# Replacements in a minibinder against a bacterial phosphoesterase

The target was a bacterial phosphoesterase.

Target sequence: MKKIGVISDTHLSESGKRGIPERVFDYFRGVDFILHAGDFTSRRAINDLQVIAPVIGVRGNNDPAHLELPRSRRIGVEGVVIGLCHGDRGESLHQKPLGQFAGNNSTAANALSLFQFEDDIDCLIFGHSHNPLVAWHRHNGRQILFLNPGSPTDKRFGPYFGCALLTIEGDRIEPQLWTW

Starting binder: MSKEIIEFTQTIADEEVLEPVMAFMEANALKIVDDYRSEGHDNITVIYKSKLDEDGEDITFTIRIEVEV

Structure prediction before any mutation:
């Protein structure tokens, strides 16, 4: 069994007063690693979160090149394959209000195609919109989990902050999304 | 200080009703959140959990609302 913290769009400057909220450290206690879906803006989020567990991230549209982050990752965890991207170069799955468990077949197919993930992924993690989302969507006879953790620090004009946890055991994946 | 907890769980077997049922549950949860906020409660956390069964057919969906009162 693996536990994975999921976070995105932290937008932290190295010297700013805003930081990762204490509740994130509570929710992420004992995770095996942390996935960050981009827009770190600086190394501060990495430095702050790595006291919990290793941070594995992708490059968002506001990330400087010197962070040396790839645009996407395919990550195998036990029997589960996770696609990780920021989502700034594709159709947004979550232009809608917070907590929308939304996905239709065309939205999911568009996201998978636009992010160039193969049909073998079990979970797509993305960010960019700052809108938390957890949804299951059937694509080619398989249920695919779509997860946007939102932002724990910068909700933009949305009503809620967020972060998430994935629990993986064999080929089973169980999301938990907090919003506040 | 106390914590109030409201929790809803539904298992959904029929893919055609998955989205409408989840949307209904979420709308009800957000209405409860709005009611608490209108009464001056600002410390509200909503927790979304879901689980796919072993056969990949049924989705169990839970919404939990925690209010620090």
């Amino acid at each position: 069994m693996k536990k994975i913290g999921v976070i995105s769009d932290t937008h932290l400057s190295e010297s700013g007063k805003r930081g990762i909220p204490e509740r994130v450290f509570d929710y992420f206690r004992g995770v095996d690693f942390i996935l960050h879906a981009g827009d770190f803006t600086s190394r501060r989020a990495i430095n702050d979160l790595q006291v919990i567990a290793p941070v594995i991230g992708v490059r968002g549209n506001n990330d400087p090149a010197h962070l040396e982050l790839p645009r996407s990752r395919r990550i195998g965890v036990e029997g589960v394959v996770i696609g990780l991207c920021h989502g700034d170069r594709g159709e947004s799955l979550h232009q809608k209000p917070l907590g929308q468990f939304a996905g239709n077949n065309s939205t999911a197919a568009n996201a998978l195609s636009l992010f160039q993930f193969e049909d073998d992924i079990d979970c797509l993690i993305f960010g960019h919109s700052h809108n938390p989302l957890v949804a299951w969507h059937r694509h080619n006879g398989r249920q695919i989990l779509f997860l946007n953790p939102g932002s724990p620090t910068d909700k933009r004009f949305g009503p809620y902050f967020g972060c998430a946890l994935l629990t993986i055991e064999g080929d089973r994946i169980e999301p938990q999304l907090w919003t506040w | 200080m106390s914590k109030e907890i409201i929790e809803f769980t539904q298992t959904i077997a029929d893919e055609e009703v998955l989205e409408p049922v989840m949307a209904f549950m979420e709308a009800n949860a957000l209405k409860i959140v709005d009611d608490y906020r209108s009464e001056g409660h600002d410390n509200i956390t909503v927790i979304y959990k879901s689980k796919l069964d072993e056969d990949g057919e049924d989705i169990t969906f839970t919404i939990r609302i925690e209010v620090e009162v």

All structures and binding outcomes here were computed, and none was measured.

## The second strand and the helix

Round 1 combined E15A, V46F, Y48N and I63H. E15 had formed a salt bridge with target R138, while I63 had no stable contact. On the binder's second strand, V46 and Y48 had paired backbones with target T179 and L177, and Y48 had also packed against target F101 and V134. For this set, predicted binding was much lower. The binder shifted pose, and none of the new residues held a contact, suggesting that the strand pairing had helped anchor it. The starting design remained the incumbent.

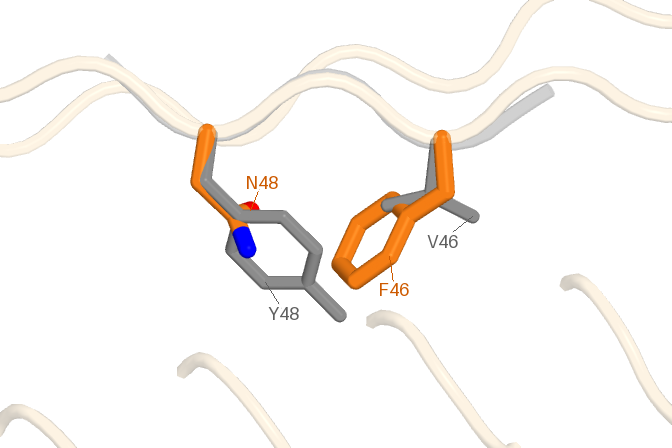
Y48N and V46F with the old binder superposed on the new pose, old side chains gray and new ones orange; target residues, blue in other close-ups, are not drawn. Each close-up shows one of several predicted models, with close polar atoms joined by dashes; a bond that most other predictions lack is treated as absent in the text.

Round 2 paired R37M on the helix with I47W on the second strand. R37 had grazed target Y160, and I47 had rested on target Q176 and W178. As a result of these replacements, predicted affinity decreased sharply. No reliable pose emerged. Tryptophan may have been too bulky there, but its effect could not be separated from that of R37M.

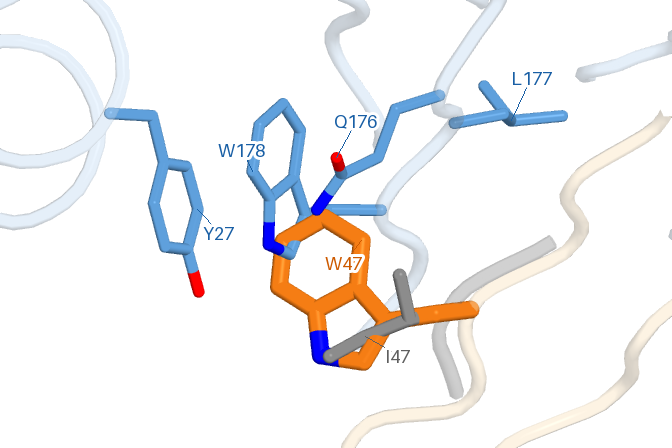
I47W, superposed on the earlier pose, near target Y27, Q176, L177 and W178.

Round 3 tried E19F and Y48H. Helix residue E19 had only brushed target G103, while Y48 had lain against target F101, V134, L177 and T179. The pair was predicted to outperform the incumbent and was carried forward. F19 packed against target A102 and G103. H48 kept the backbone pairing and the V134 contact, though binder M22 lost target F101. The new nonpolar packing may have supplied the gain, but neither replacement was tested alone.

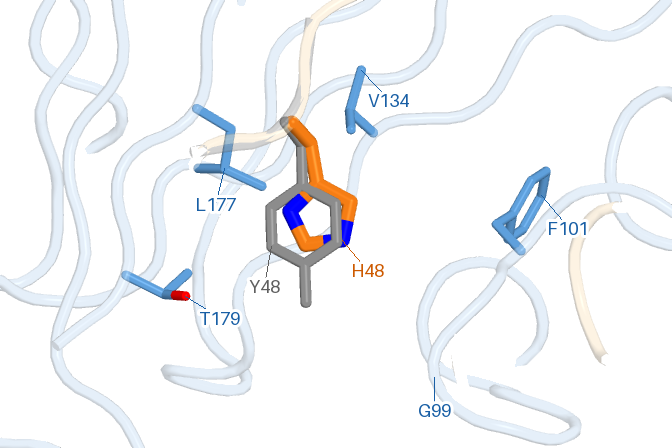
Y48H beside target G99, F101, V134, L177 and T179.

## Around target W136 and R138

Round 4 introduced E15A, L18W, E54R and E57Y. E15 had held its salt bridge, while L18, E54 and E57 had lightly touched target W136, R172 and R138, respectively. For these replacements, modelled binding was about steady, and the incumbent stayed. W18 packed on target A135 and W136 and hydrogen-bonded to the latter's backbone, while Y57 leaned on R138. These additions may have been offset by the lost salt bridge and by R54 approaching the like-charged R172.

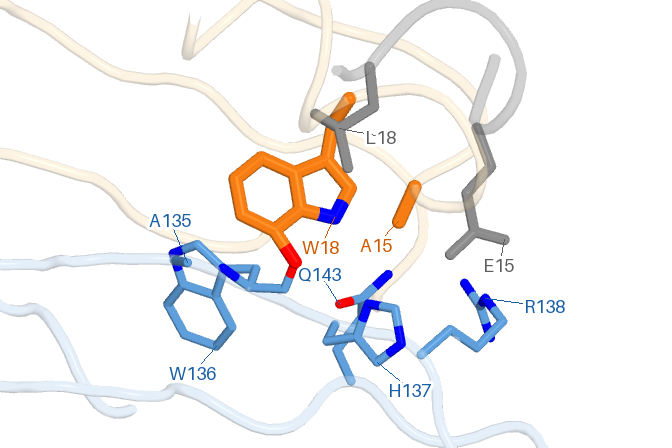
L18W and E15A with target A135, W136, H137, R138 and Q143.

Round 5 brought together E15R, R37A, I47L and L52G. The old residues had met target R138, Y160, Q176 and W178, with L52 covering target W136 and Q143. Predicted affinity fell steeply as a result, and the binder could not be placed with confidence. Arginine could have repelled R138, and glycine offered no side chain to cover W136, but the individual effects were unresolved.

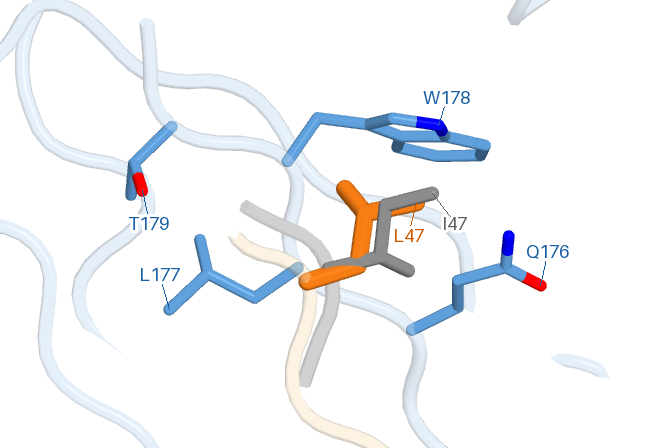
I47L, superposed on the earlier pose, with target Q176, L177, W178 and T179.

Round 6 tested F19E, H41Y, H48R and S50A. F19 had packed on target A102 and G103, H48 had touched V134, and S50 had hydrogen-bonded to W136. Loop residue H41 had no lasting contact. In the prediction, this set underperformed the incumbent. The pose changed, leaving the new residues without stable contacts. Putting charged side chains at 19 and 48, against largely nonpolar surface, was a plausible cause.

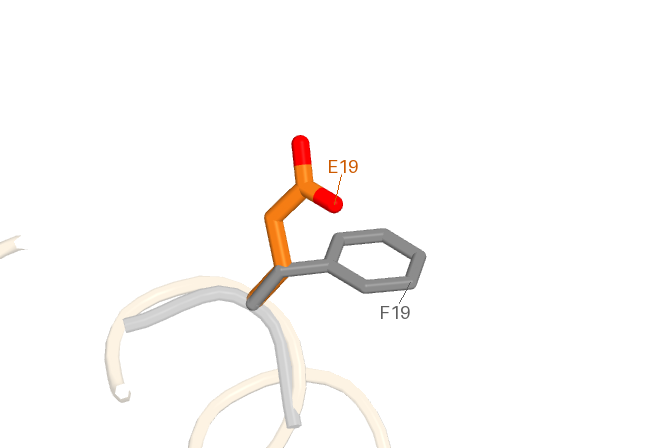
F19E, with the old binder superposed on the new pose and no target residues drawn.

## The strand pairing at target L177 and T179

Round 7 made V46F and H48N, where the binder's backbone had paired with target T179 and L177. For this pair, computed binding was far lower. Both backbone links survived, and N48 still touched target V134. However, binder F19 lost target A102 and G103, and binder F61 lost W136. Strand pairing alone was apparently insufficient when the surrounding packing loosened.

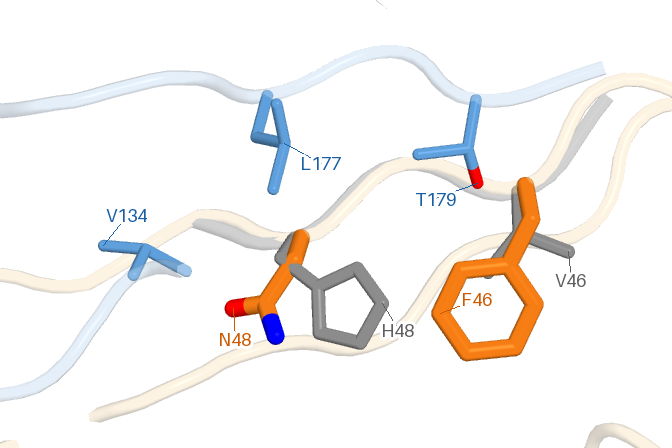
H48N and V46F with target V134, L177 and T179.

Round 8 combined V46Y with E54Q. V46 had bonded to target T179 through its backbone, and loop residue E54 had skimmed target R172. With these replacements, predicted affinity decreased. Y46 kept the backbone bonds and Q54 made no stable contact, while F19 again lost target G103 and F61 lost W136. The recurring losses suggested that an aromatic ring at 46 disturbed nearby packing, though it was never tried alone.

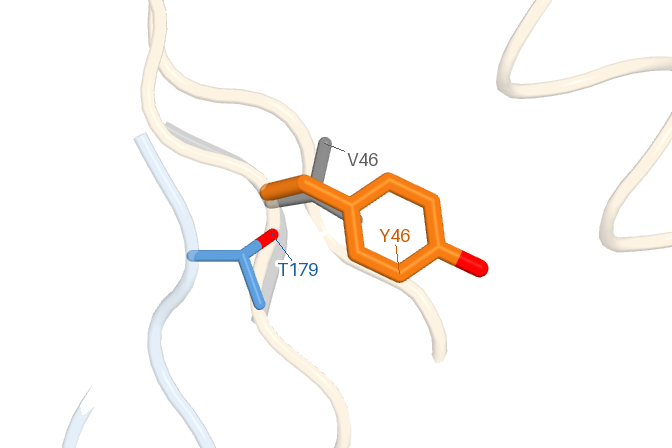
V46Y next to target T179.

## The edges of the interface

Round 9 tried L30V on the helix and F61W on the third strand. L30 had packed on target Y160, and F61 on target W136. The variant was predicted to roughly match the incumbent and was not kept. The shorter V30 lost its contact, whereas W61 spread across target V134, A135 and W136, so the effects may have cancelled.

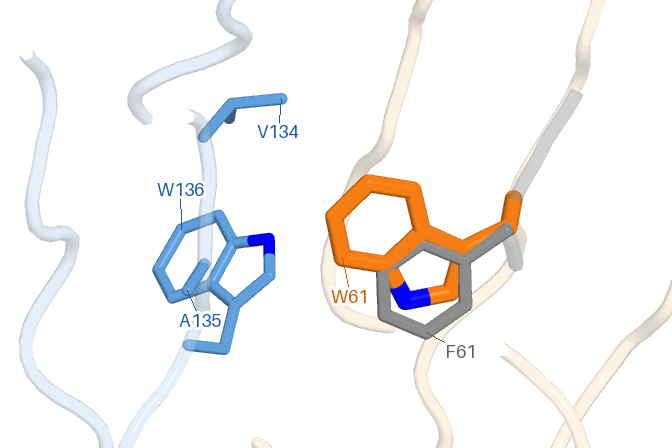
F61W with target V134, A135 and W136.

Round 10 introduced L18I and E57Q, whose predecessors had grazed target W136 and R138, respectively. For these replacements, predicted binding was essentially steady, leaving the incumbent in place. I18 remained marginal, and Q57 hydrogen-bonded to R138. Binder S50 gained packing on W136, while F19 lost target G103. An exposed hydrogen bond competes with water, which may explain why this one brought no evident benefit.

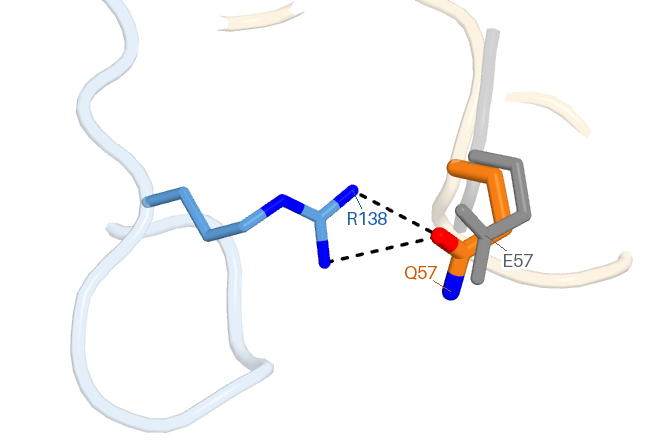
E57Q beside target R138.

Round 11 paired E15P with T45V. E15 had formed the salt bridge to target R138, and T45 had hydrogen-bonded to target R23 while packing on W178. Modelled affinity held, and the incumbent was retained. P15 scarcely reached R138, and V45 kept only the W178 packing. Both polar interactions therefore seemed dispensable.

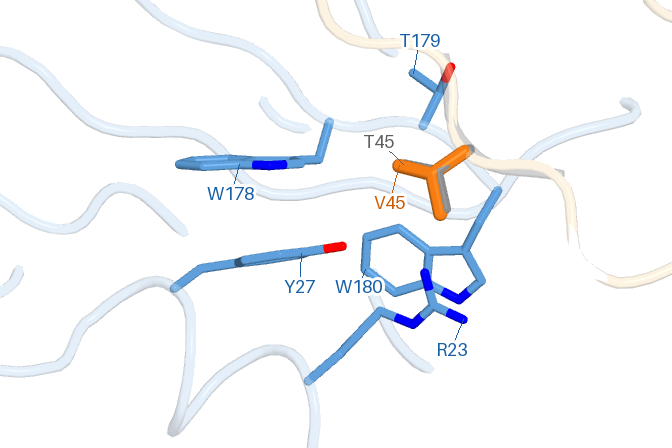
T45V among target R23, Y27, W178, T179 and W180.

Round 12 tested I44L and S50N. I44 had brushed target T179 and W180, and S50 had hydrogen-bonded to W136. This pair was predicted to perform about as well as the incumbent, which stayed. L44 remained peripheral. N50 bonded to the backbone of target V134 and packed on V134 and W136, but binder H48 and F61 lost their packing on those residues. Binder L30 and R37 reached target P159, with R37 near the like-charged K155. Contacts seemed to have been traded without net gain.

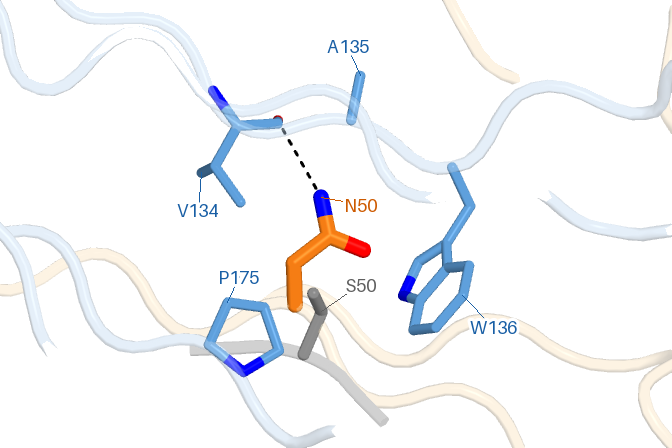
S50N with target V134, A135, W136 and P175.

## The second and third strands and their connecting loop

Round 13 combined T45V, S50A, D55K and I59V. T45 had touched target R23 and W178, S50 and I59 had met W136, and D55 had no stable contact. For this set, predicted binding was higher, and it became the incumbent. V45 packed on W178, A50 bonded to W136 through its backbone, V59 still packed on W136, and K55 stayed free. Binder F19 gained target A135, L30 gained P159, and H48 moved from V134 to L177, while F61 lost W136. Smaller side chains may have let the binder settle differently, but no single replacement could be credited.

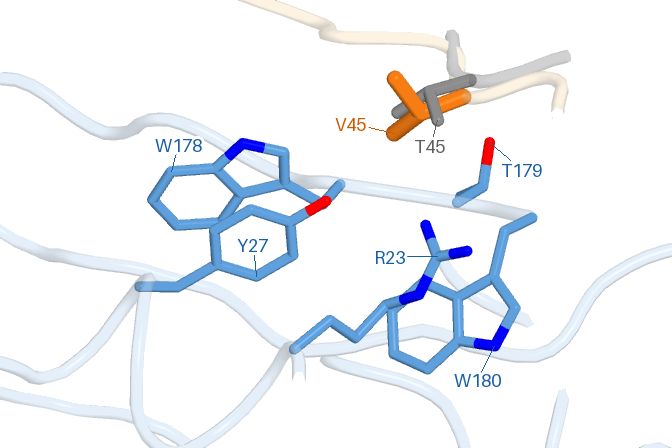
T45V with target R23, Y27, W178, T179 and W180.

Round 14 made E57P and F61W. E57 had lightly touched target R138 and Q143, and F61 had grazed V134. Predicted affinity decreased greatly as a result. P57 remained marginal and W61 packed on target V134 and A135, but binder G56 lost its backbone bond to R138, and F19 and L30 lost their recently gained contacts. Since F61W had been tolerated in round 9, proline may have distorted the loop, or tryptophan may have fitted this incumbent less well.

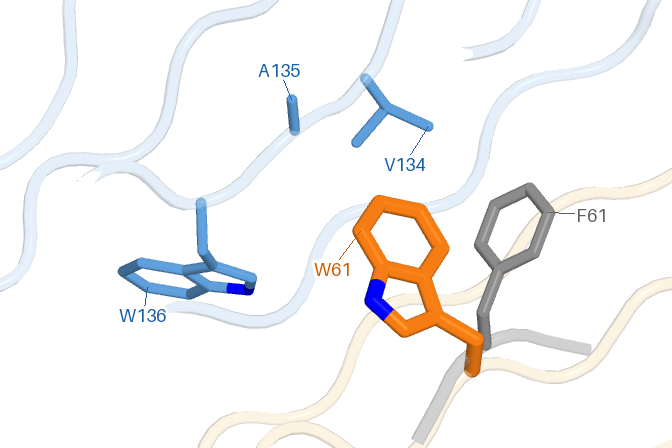
F61W near target V134, A135 and W136.

Round 15 tried K49V and F61I. K49 had packed on target Q176, and F61 had just reached V134. The pair was predicted to underperform the incumbent. V49 kept the Q176 packing, and I61 made no stable contact. These small differences did not clearly explain the decline.

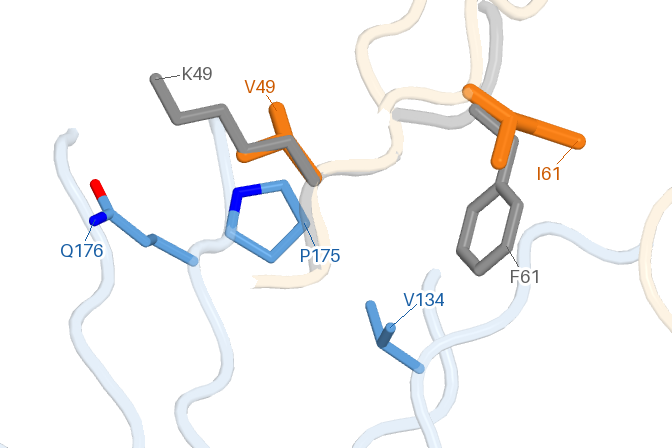
K49V and F61I with target V134, P175 and Q176.

Round 16 introduced H48T and A50W. H48 had paired with target L177, packed on L177 and T179, and hydrogen-bonded to T179. A50 had bonded to W136 through its backbone. For these replacements, computed binding was much lower. No dependable pose was found. Tryptophan probably crowded a site that had accepted serine, asparagine and alanine, and threonine may have been too short to stand in for histidine.

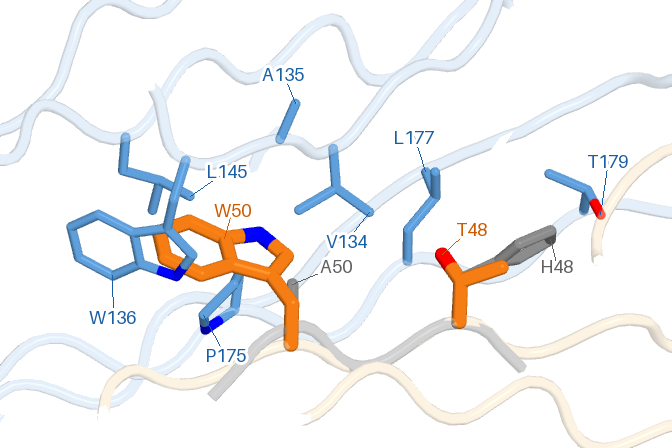
H48T and A50W, superposed on the earlier pose, with target V134, A135, W136, L145, P175, L177 and T179.

## Where the helix and loop meet the target

Round 17 paired E15R with L52R. E15 had packed on target R138, and L52 on W136 and Q143. As a result of the pair, predicted affinity dropped sharply. R52 kept that packing, but R15 lost contact. Binder L30 and V45 lost their packing, and H48 lost its hydrogen bond to target T179. Because alanine and proline had been tolerated at 15, added positive charge near R138 seemed a likelier cause than the removal of glutamate.

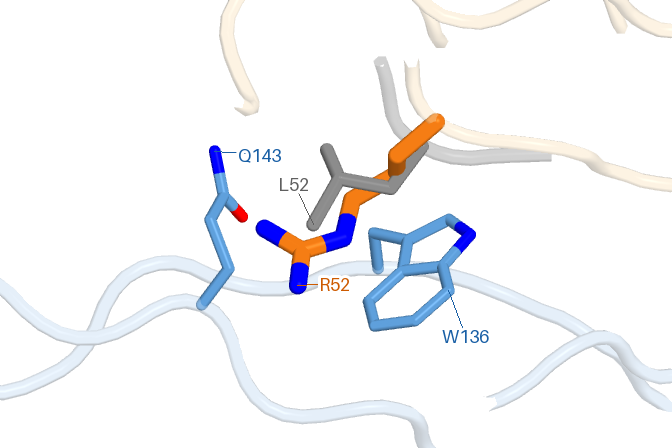
L52R beside target W136 and Q143.

Round 18 tested F19L and N43D. F19 had packed on target A102, A135 and H137, while N43 had no stable contact. The pair was predicted to outperform the incumbent and replaced it. L19 packed on target F101, and D43 just reached target R23. Leucine may have fitted the aromatic surface better, and aspartate may have added a weak attraction to arginine, but their shares were unknown.

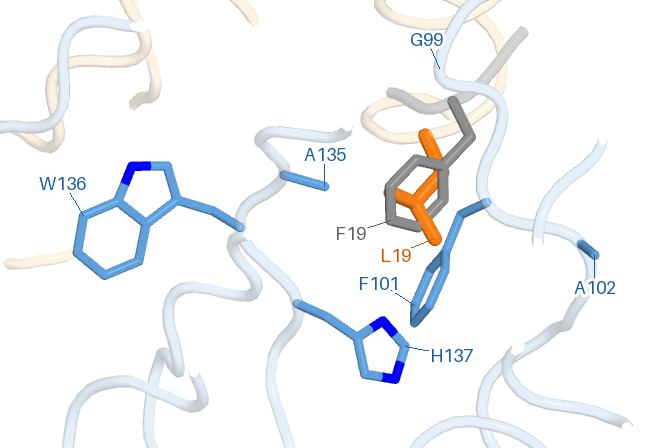
F19L with target G99, F101, A102, A135, W136 and H137.

## What this target wants from a binder

The round 18 design was the overall best, with a confidently modelled interface and predicted binding far above the start. It carried E19L, N43D, T45V, Y48H, S50A, D55K and I59V.

Final binder: MSKEIIEFTQTIADEEVLLPVMAFMEANALKIVDDYRSEGHDDIVVIHKAKLDEKGEDVTFTIRIEVEV

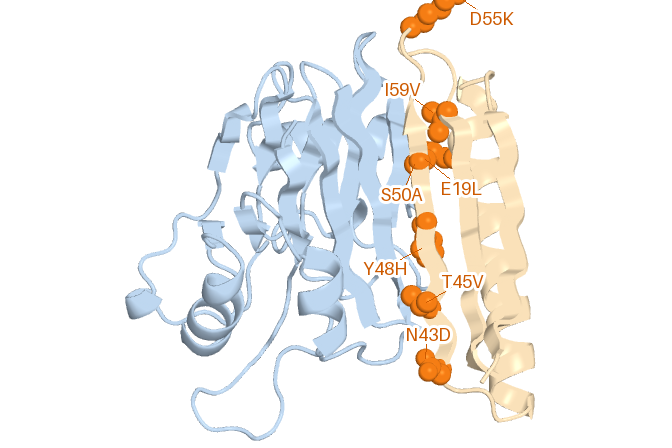
The final complex, with the target pale blue, the binder pale orange and side chains that differ from the start as orange spheres.

The predictions favored a binder strand paired with target L177 and T179 through positions 48 and 46, supported by nonpolar packing. Histidine suited 48, where it could both pack and hydrogen-bond, and a compact residue suited 50. Valine at 45 and isoleucine at 47 covered target W178, while binder L18, L52 and V59 gathered around target W136. On the helix, the models favored a hydrophobic residue at 19, with leucine meeting target F101, and retained L30 against target P159 and Y160.

The predictions argued against aromatics at 46, tryptophan at 47 or 50, asparagine, arginine or threonine at 48, and proline at 57. They also disfavored arginine at 15 near target R138, and glycine or arginine at 52. Each warning came from combined replacements and remained an inference. Extra contacts at the edges did little for predicted binding, and declines often came with lost packing elsewhere in the interface.